# Replacements in a nanobody against an archaeal acyl carrier protein

The target is an acyl carrier protein from a Micrarchaeota archaeon, or possibly one domain of it.

Target sequence: MDKKEVEKKVKGVVADVFDVSVKKLTPETDFVDDLHAKSMEIVELLAALEMEFGFRIPQRGVRDNRTVGQAVEYMYKRAKKLKK

Starting nanobody: QVQLVESGGGSVQAGGSLRLSCAASGYTGGIDVYGWFRQAPGKEREGVAALIPARGKAYYADSVKGRFTVSLDNAKNTVYLQMNSLKPEDTALYYCAALPKLTPYLNEPDGYDYWGQGTQVTVSA

Modelled complex:
């Protein structure tokens, strides 16, 4: 899975979880400051990403990556490491 | 605190349908996510579908989108997985899982806390 495909998947999931247009998501979009994520949205995001990528993501892995761009990079590296 | 019992597995020809059930009992009002997972022989367990009860939203693995539907019957505390247009690649042991609501005193380390024992689905060509 290349980084462009990972980006498309992550942005699609984020858009769905937060009910926003994928066009409004940039690498700098912040989950807390821009999307107003609370605990429930984080739980939902993790579940949705797990279904999309087929591997479990610890909560701290997503919370340590506050922007969409950081989440894309994290997911890309994780998917390569797990050979997904 | 939560017990999960899957049923509805079986053998079916490709193109067929099955409906899996997951009866939840115990302290079910505190469940944030219900999940369906599967594991085929020689493969790692993979996510199939997740349902967020509080929001009524569901998320699916790409391999099953448009073919599988997850739902919850609150009156029966039963989660369903409707599987249509089944393929031999869907052959696997299917598990229901539940992620409880976290409290200030608990850390959620790696995943779902409660798991059923699984129900086998076999799809022949």
């Amino acid at each position: 899975m290349d980084k462009k495909e990972v980006e498309k998947k992550v942005k699609g999931v984020v858009a769905d979880v937060f009910d926003v247009s994928v066009k409004k998501l940039t690498p700098e979009t912040d989950f807390v400051d821009d999307l107003h994520a609370k605990s429930m949205e984080i739980v939902e995001l993790l579940a949705a990403l797990e279904m999309e990528f087929g591997f479990r993501i610890p909560q701290r892995g997503v919370r340590d990556n506050r922007t969409v761009g950081q989440a894309v990079e994290y997911m890309y590296k994780r998917a390569k490491k797990l050979k997904k | 605190q939560v017990q999960l019992v899957e049923s509805g597995g079986g053998s079916v020809q490709a193109g067929g349908s099955l409906r899996l059930s997951c009866a939840a009992s115990g302290y079910t009002g505190g469940i944030d996510v219900y999940g369906w997972f599967r594991q085929a022989p020689g493969k790692e367990r993979e996510g199939v579908a997740a349902l967020i009860p509080a929001r009524g939203k569901a998320y699916y693995a790409d391999s099953v989108k448009g073919r599988f539907t997850v739902s919850l019957d609150n009156a029966k505390n039963t989660v369903y997985l409707q599987m249509n247009s089944l393929k031999p690649e869907d052959t696997a042991l299917y598990y229901c899982a539940a992620l409880p609501k976290l409290t200030p005193y608990l850390n959620e380390p790696d995943g779902y806390d409660y798991w059923g024992q699984g129900t086998q689905v076999t799809v022949s060509a």

The site is mostly helical. It mixes acidic target residues (D16, E41, E44, E52) with nonpolar ones (V13, V17, M40, V43, A47, A48, M51) and includes a loop carrying R56. Numbering runs sequentially along each chain, without an antibody scheme.

However plausible they look, all structures and binding effects here are computed, not measured. Each mutant is made from the working design, the best so far, and compared with it.

## A54M/Y112N

Binder A54 in CDR2 grazes target M40, and Y112 in CDR3 grazes target A47, E50 and M51. What do methionine and asparagine do here?

Result: Predicted affinity decreases. The nanobody shifts, and M54 rests against target M40, but binder R55 loses its salt bridge to target D19. Either replacement could be responsible.

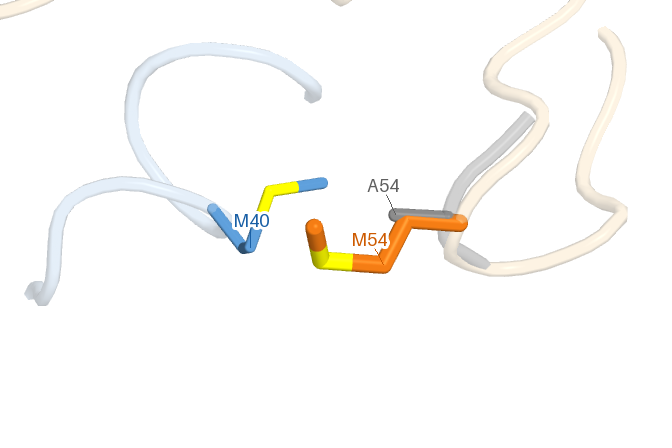
A54M near target M40, with the old binder overlaid on the new pose, the old side chain gray, the new orange and the target blue. Each close-up shows one of several predicted models, with close polar atoms joined by dashes; the text follows the consensus of the predictions, so the two can differ.

## Y59I

Binder Y59 in CDR2 lies against target V17, E44, A48 and M51 and hydrogen-bonds to E44. How does isoleucine compare?

Result: Predicted affinity decreases sharply, and no reliable pose emerges. Nonpolar character alone is apparently not enough here.

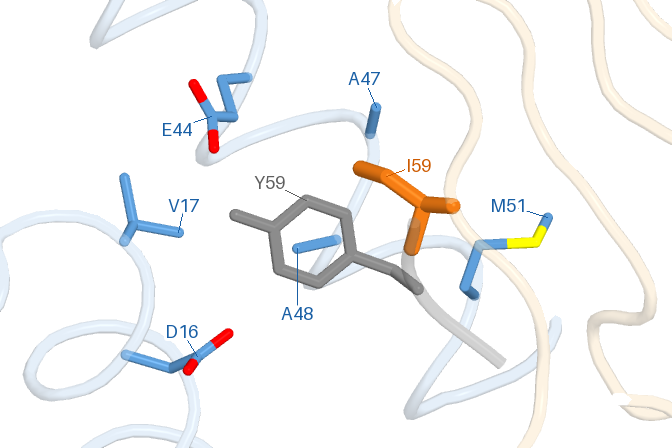
Y59I with target V17, E44, A48 and M51.

## A54R/L102T

Binder A54 brushes target M40, while L102 in CDR3 brushes target Q59. What follows from arginine and threonine?

Result: Predicted affinity increases, and this becomes the working design. R54 lies against target M40 and forms a salt bridge with E41, while T102 has no lasting contact. A positive charge plausibly suits this acidic helix, though neither replacement is tested alone.

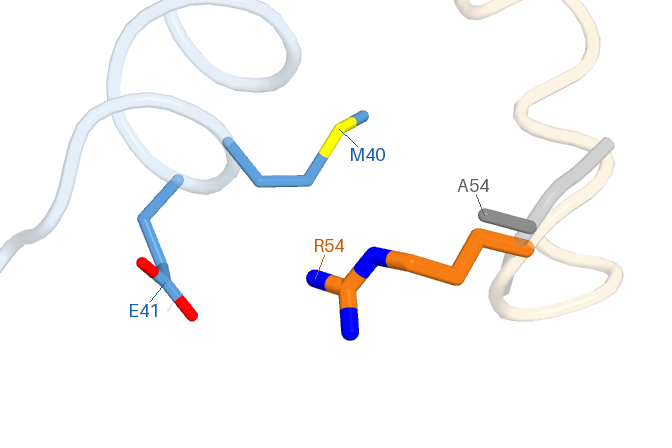
A54R with target M40 and E41.

## Y112K

Binder Y112 lightly touches target A47, E50, M51 and R56. What happens with lysine?

Result: There is a large decrease in predicted affinity. K112 finds no stable partner, the pose moves, and the salt bridge from binder K65 to target E52 disappears. The tyrosine may help position CDR3 despite its light contacts.

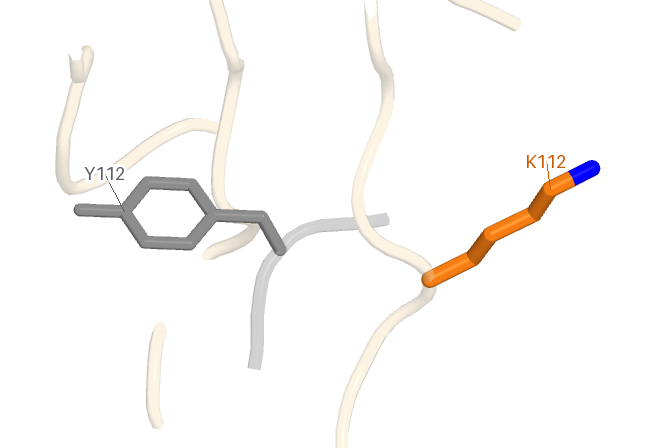
Y112K, with the old binder overlaid on the new pose.

## Y59W

Binder Y59 still covers target V17, E44, A48 and M51. How does the larger ring system of tryptophan fare?

Result: Predicted affinity decreases steeply, and the nanobody cannot be placed with confidence. The position seems to need a particular shape as well as an aromatic ring.

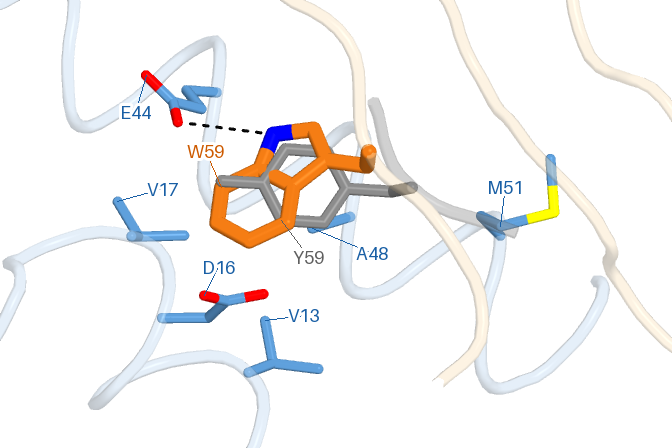
Y59W with target V13, V17, E44, A48 and M51.

## Y59N

Binder Y59 both contacts and hydrogen-bonds to target E44. What about asparagine, a smaller polar residue?

Result: Predicted affinity decreases greatly, leaving the pose uncertain. Hydrogen-bonding ability probably cannot make up for the ring's reach and surface.

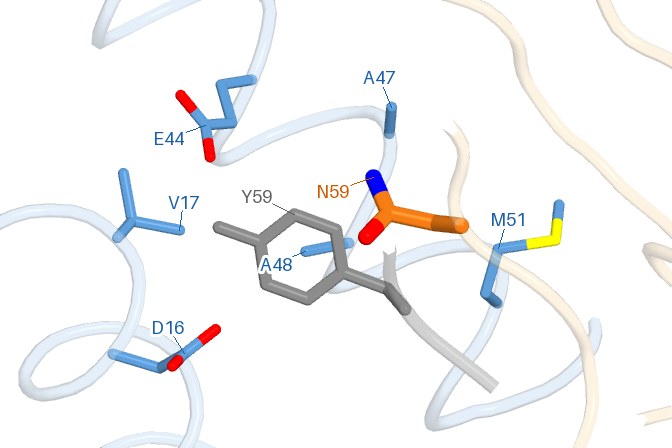
Y59N with target V17, E44, A48 and M51.

## I52L/D113E

Binder I52 in CDR2 sits against target E44, and D113 in CDR3 has no regular partner. What do two conservative replacements bring?

Result: Predicted affinity decreases. L52 reaches target V43 as well as E44, and binder R55 and K57 gain salt bridges, so the contacts do not explain the loss.

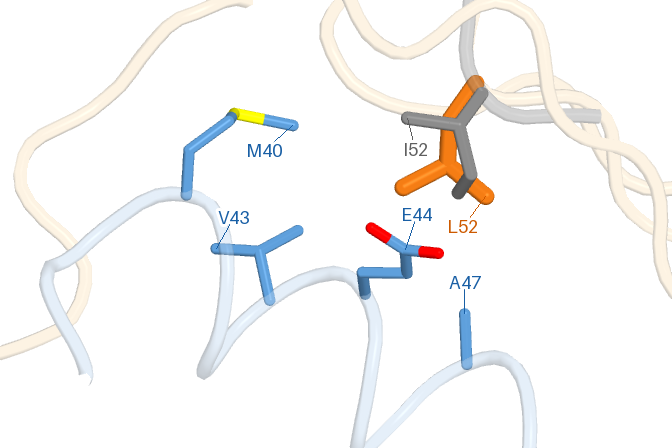
I52L with target M40, V43, E44 and A47.

## A50T

Binder A50 in CDR2 rests on target M51. What is the effect of threonine?

Result: Predicted affinity decreases sharply, with no dependable pose. A branched, more polar side chain may fit poorly where a methyl group meets methionine.

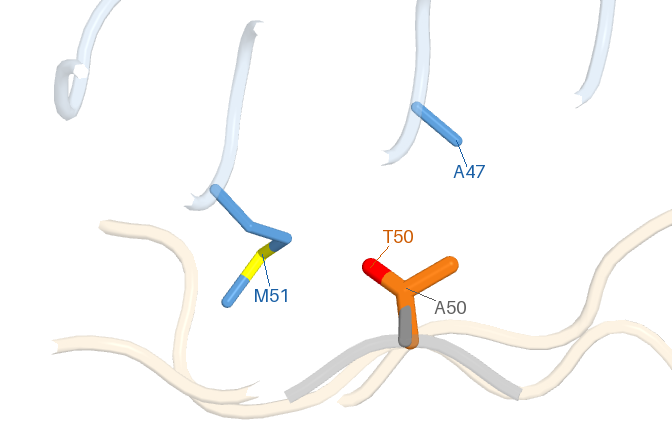
A50T with target A47 and M51.

## R55Y/D110S

Binder R55 in CDR2 pairs with target E44 and hydrogen-bonds to the target V17 backbone. In CDR3, the D110 backbone bonds to target R56. How do tyrosine and serine compare?

Result: A large decrease in predicted affinity follows. Y55 contacts target M40 and E44 and hydrogen-bonds to E41, while S110 only grazes target R56. Losing the charge pair, the backbone bonds or both probably outweighs the gains.

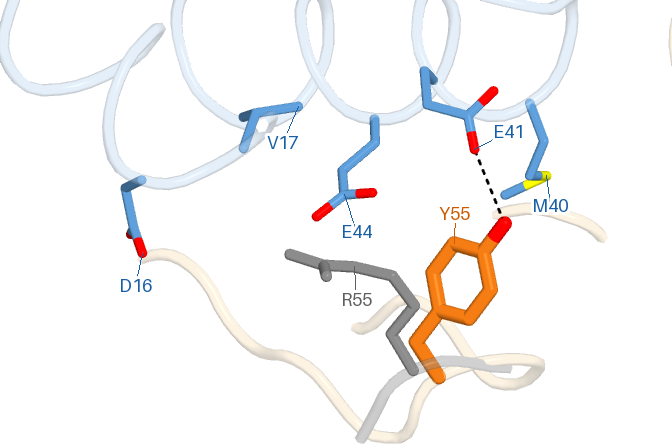
R55Y with target V17, M40, E41 and E44.

## D32N

Binder D32 in CDR1 skims target M40 and V43. What if it becomes a neutral amide?

Result: Predicted affinity decreases. N32 holds no steady contact, although binder Y105 now meets target V43. Removing the charge is apparently no help in itself.

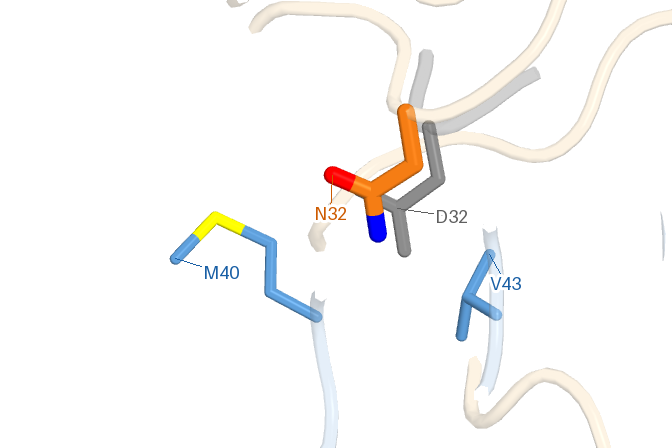
D32N with target M40 and V43.

## R54S/T103G

Binder R54 contacts target M40 and pairs with E41, while T103 in CDR3 has no lasting contact. What do smaller residues do?

Result: Predicted affinity is essentially unchanged, and the working design stays. S54 merely brushes target M40, but binder K57 gains bonds to target D16 and E44, which may offset the lost salt bridge.

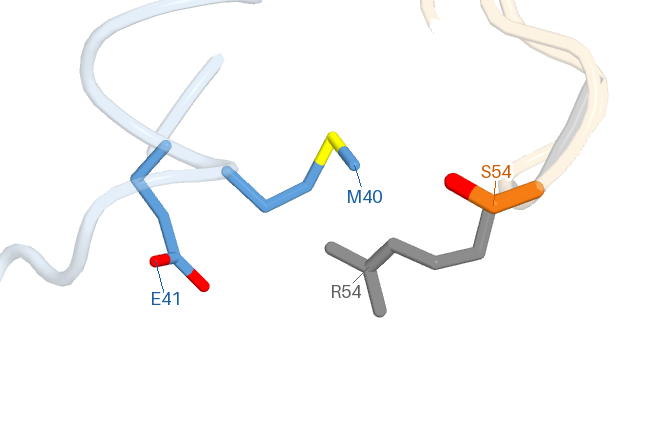
R54S with target M40 and E41.

## I52V/Y112F

Binder I52 meets target E44, and Y112 skims target A47, E50, M51 and R56. What comes of trimming a carbon from one and the hydroxyl from the other?

Result: Predicted affinity decreases greatly. V52 still meets target E44, and F112 still skims target E50 and R56. Such small contact changes leave the outcome unexplained.

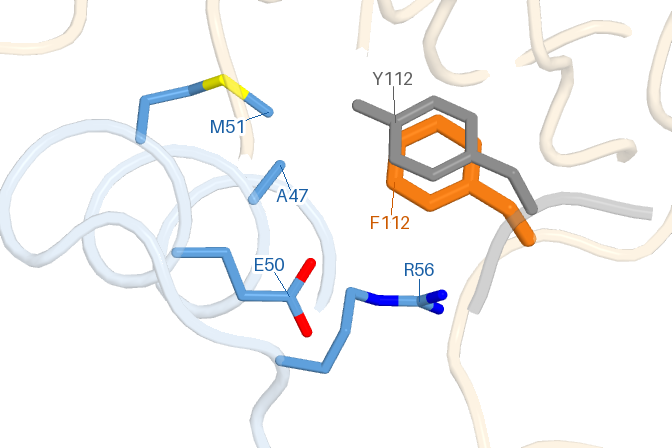
Y112F with target A47, E50, M51 and R56.

## D32L/I52L

Binder D32 grazes target M40 and V43, and I52 lies against target E44. How does leucine fare at both positions?

Result: Predicted affinity increases, and both replacements enter the working design. L32 settles against target M40, V43 and E44, while L52 keeps the E44 contact. Binder R54 gains a salt bridge to target E44, and Y59 loses its hydrogen bond there. Since I52L was earlier part of an unfavorable pair, nonpolar packing by L32 is the likelier cause, though it is not isolated.

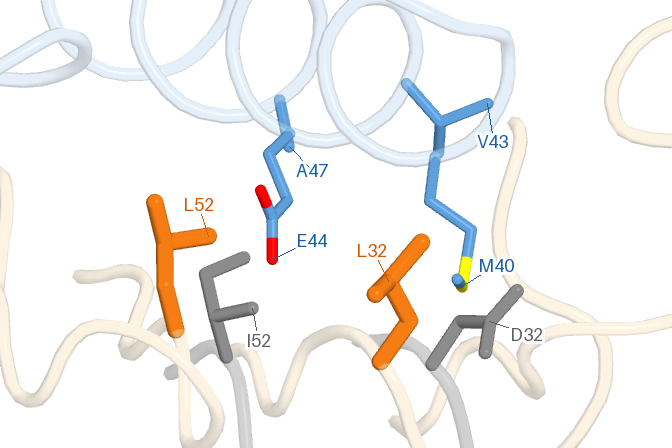
D32L/I52L with target M40, V43, E44 and A47.

## R55N/Y59T

Binder R55 engages target V17 and E44. Binder Y59 now hydrogen-bonds to target D16 and also contacts V17, A48, M51 and E52. What happens with two short polar residues?

Result: Predicted affinity decreases steeply, and no trustworthy pose is found. Given the earlier Y59 mutants, losing the tyrosine could be enough to explain this.

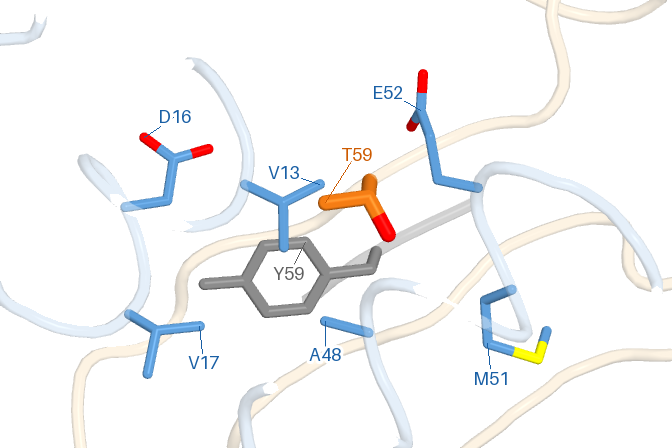
Y59T with target D16, V17, A48, M51 and E52.

## V33I/Y105L

Binder V33 in CDR1 sits on target A47. In CDR3, Y105 contacts target V43, L46 and R56 and hydrogen-bonds to E50 and R56. What do isoleucine and leucine change?

Result: Predicted affinity decreases. I33 adds contacts with target V43 and E44, but L105 has no stable partner, and binder R55 and K57 each lose a salt bridge. These losses may outweigh the extra packing.

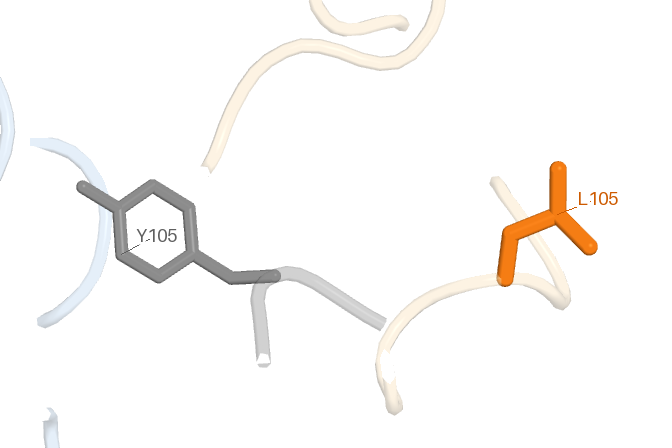
Y105L, with the old binder overlaid on the new pose.

## P109G

Binder P109 in CDR3 hydrogen-bonds through its backbone to target R56. What does glycine do in its place?

Result: Predicted affinity increases, and P109G joins the working design. The backbone bond remains. Binder R55 gains a salt bridge to target E41, K57 loses one to target D19, and Y59 trades target V17 for V13. A more flexible loop may let the interface settle differently.

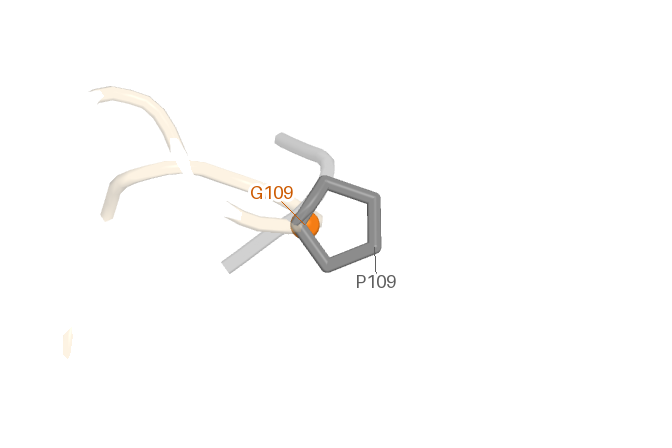
P109G in close-up.

## R54N/L99H

Binder R54 contacts target M40 and pairs with both E41 and E44, while L99 in CDR3 brushes target V43. How do asparagine and histidine fare?

Result: The decrease in predicted affinity is large. The pose changes, H99 rests against target V43, and N54 only skims target M40 and E44. The lost salt bridges may matter more now that there are two, but R54S/T103G was tolerated earlier, so histidine could also be responsible.

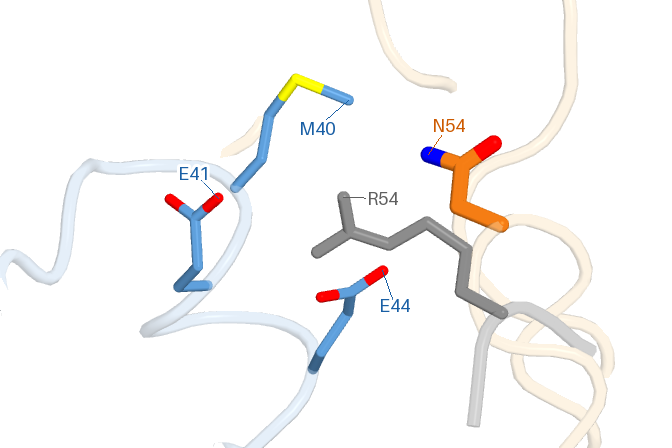
R54N with target M40, E41 and E44.

## L32E

Binder L32 lies against target M40, V43 and E44. What is the effect of glutamate?

Result: Predicted affinity decreases sharply. The nanobody moves, E32 keeps only target M40, and binder R54 loses both salt bridges. A negative charge probably suits neither the nonpolar patch nor nearby target E44.

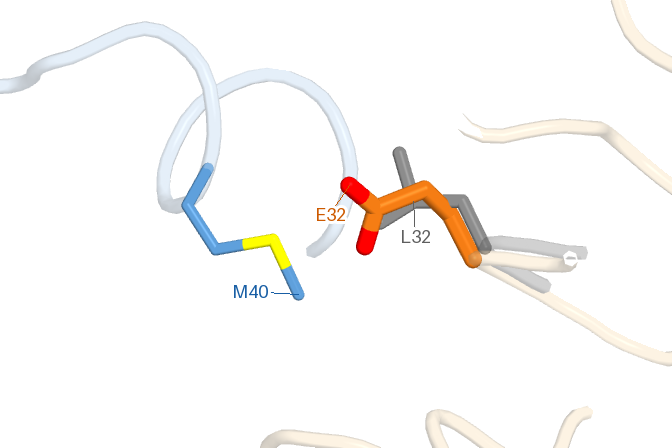
L32E near target M40, with the old binder overlaid on the new pose.

## D32L/I52L/A54R/L102T/P109G

The best design carries these five replacements. Its predicted affinity is far higher than that of the starting nanobody, and its interface is modelled with confidence.

Final sequence: QVQLVESGGGSVQAGGSLRLSCAASGYTGGILVYGWFRQAPGKEREGVAALLPRRGKAYYADSVKGRFTVSLDNAKNTVYLQMNSLKPEDTALYYCAALPKTTPYLNEGDGYDYWGQGTQVTVSA

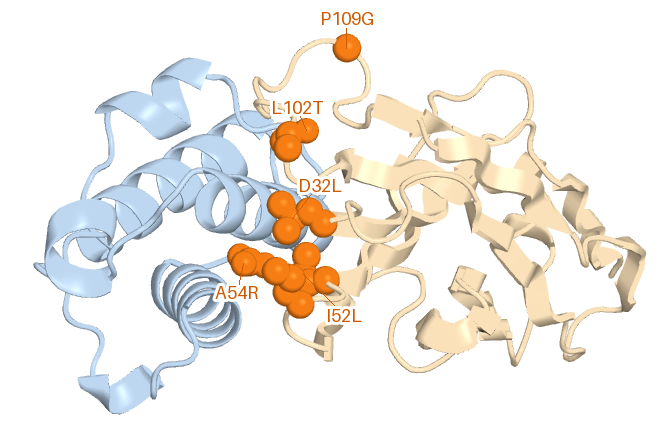
The whole final complex, with the target pale blue, the binder pale orange and side chains that differ from the start as orange spheres.

## What this target wants from a binder

The predictions favor an interface built around CDR2. They prefer tyrosine at binder position 59, spanning target V13, D16, A48, M51 and E52, and a small alanine at 50 against target M51. Arginines at 54 and 55 complement target E41 and E44, although their replacements were only tested in pairs.

Around this core, the predictions favor leucine at binder position 32 against target M40 and V43, and glycine at 109, whose backbone bonds to target R56.

They argue against replacing binder Y59, putting threonine at 50, or placing an acidic or small polar residue at 32. Every mutant that replaces binder Y112 also has lower predicted affinity, so light contact does not mean that a position is free to change.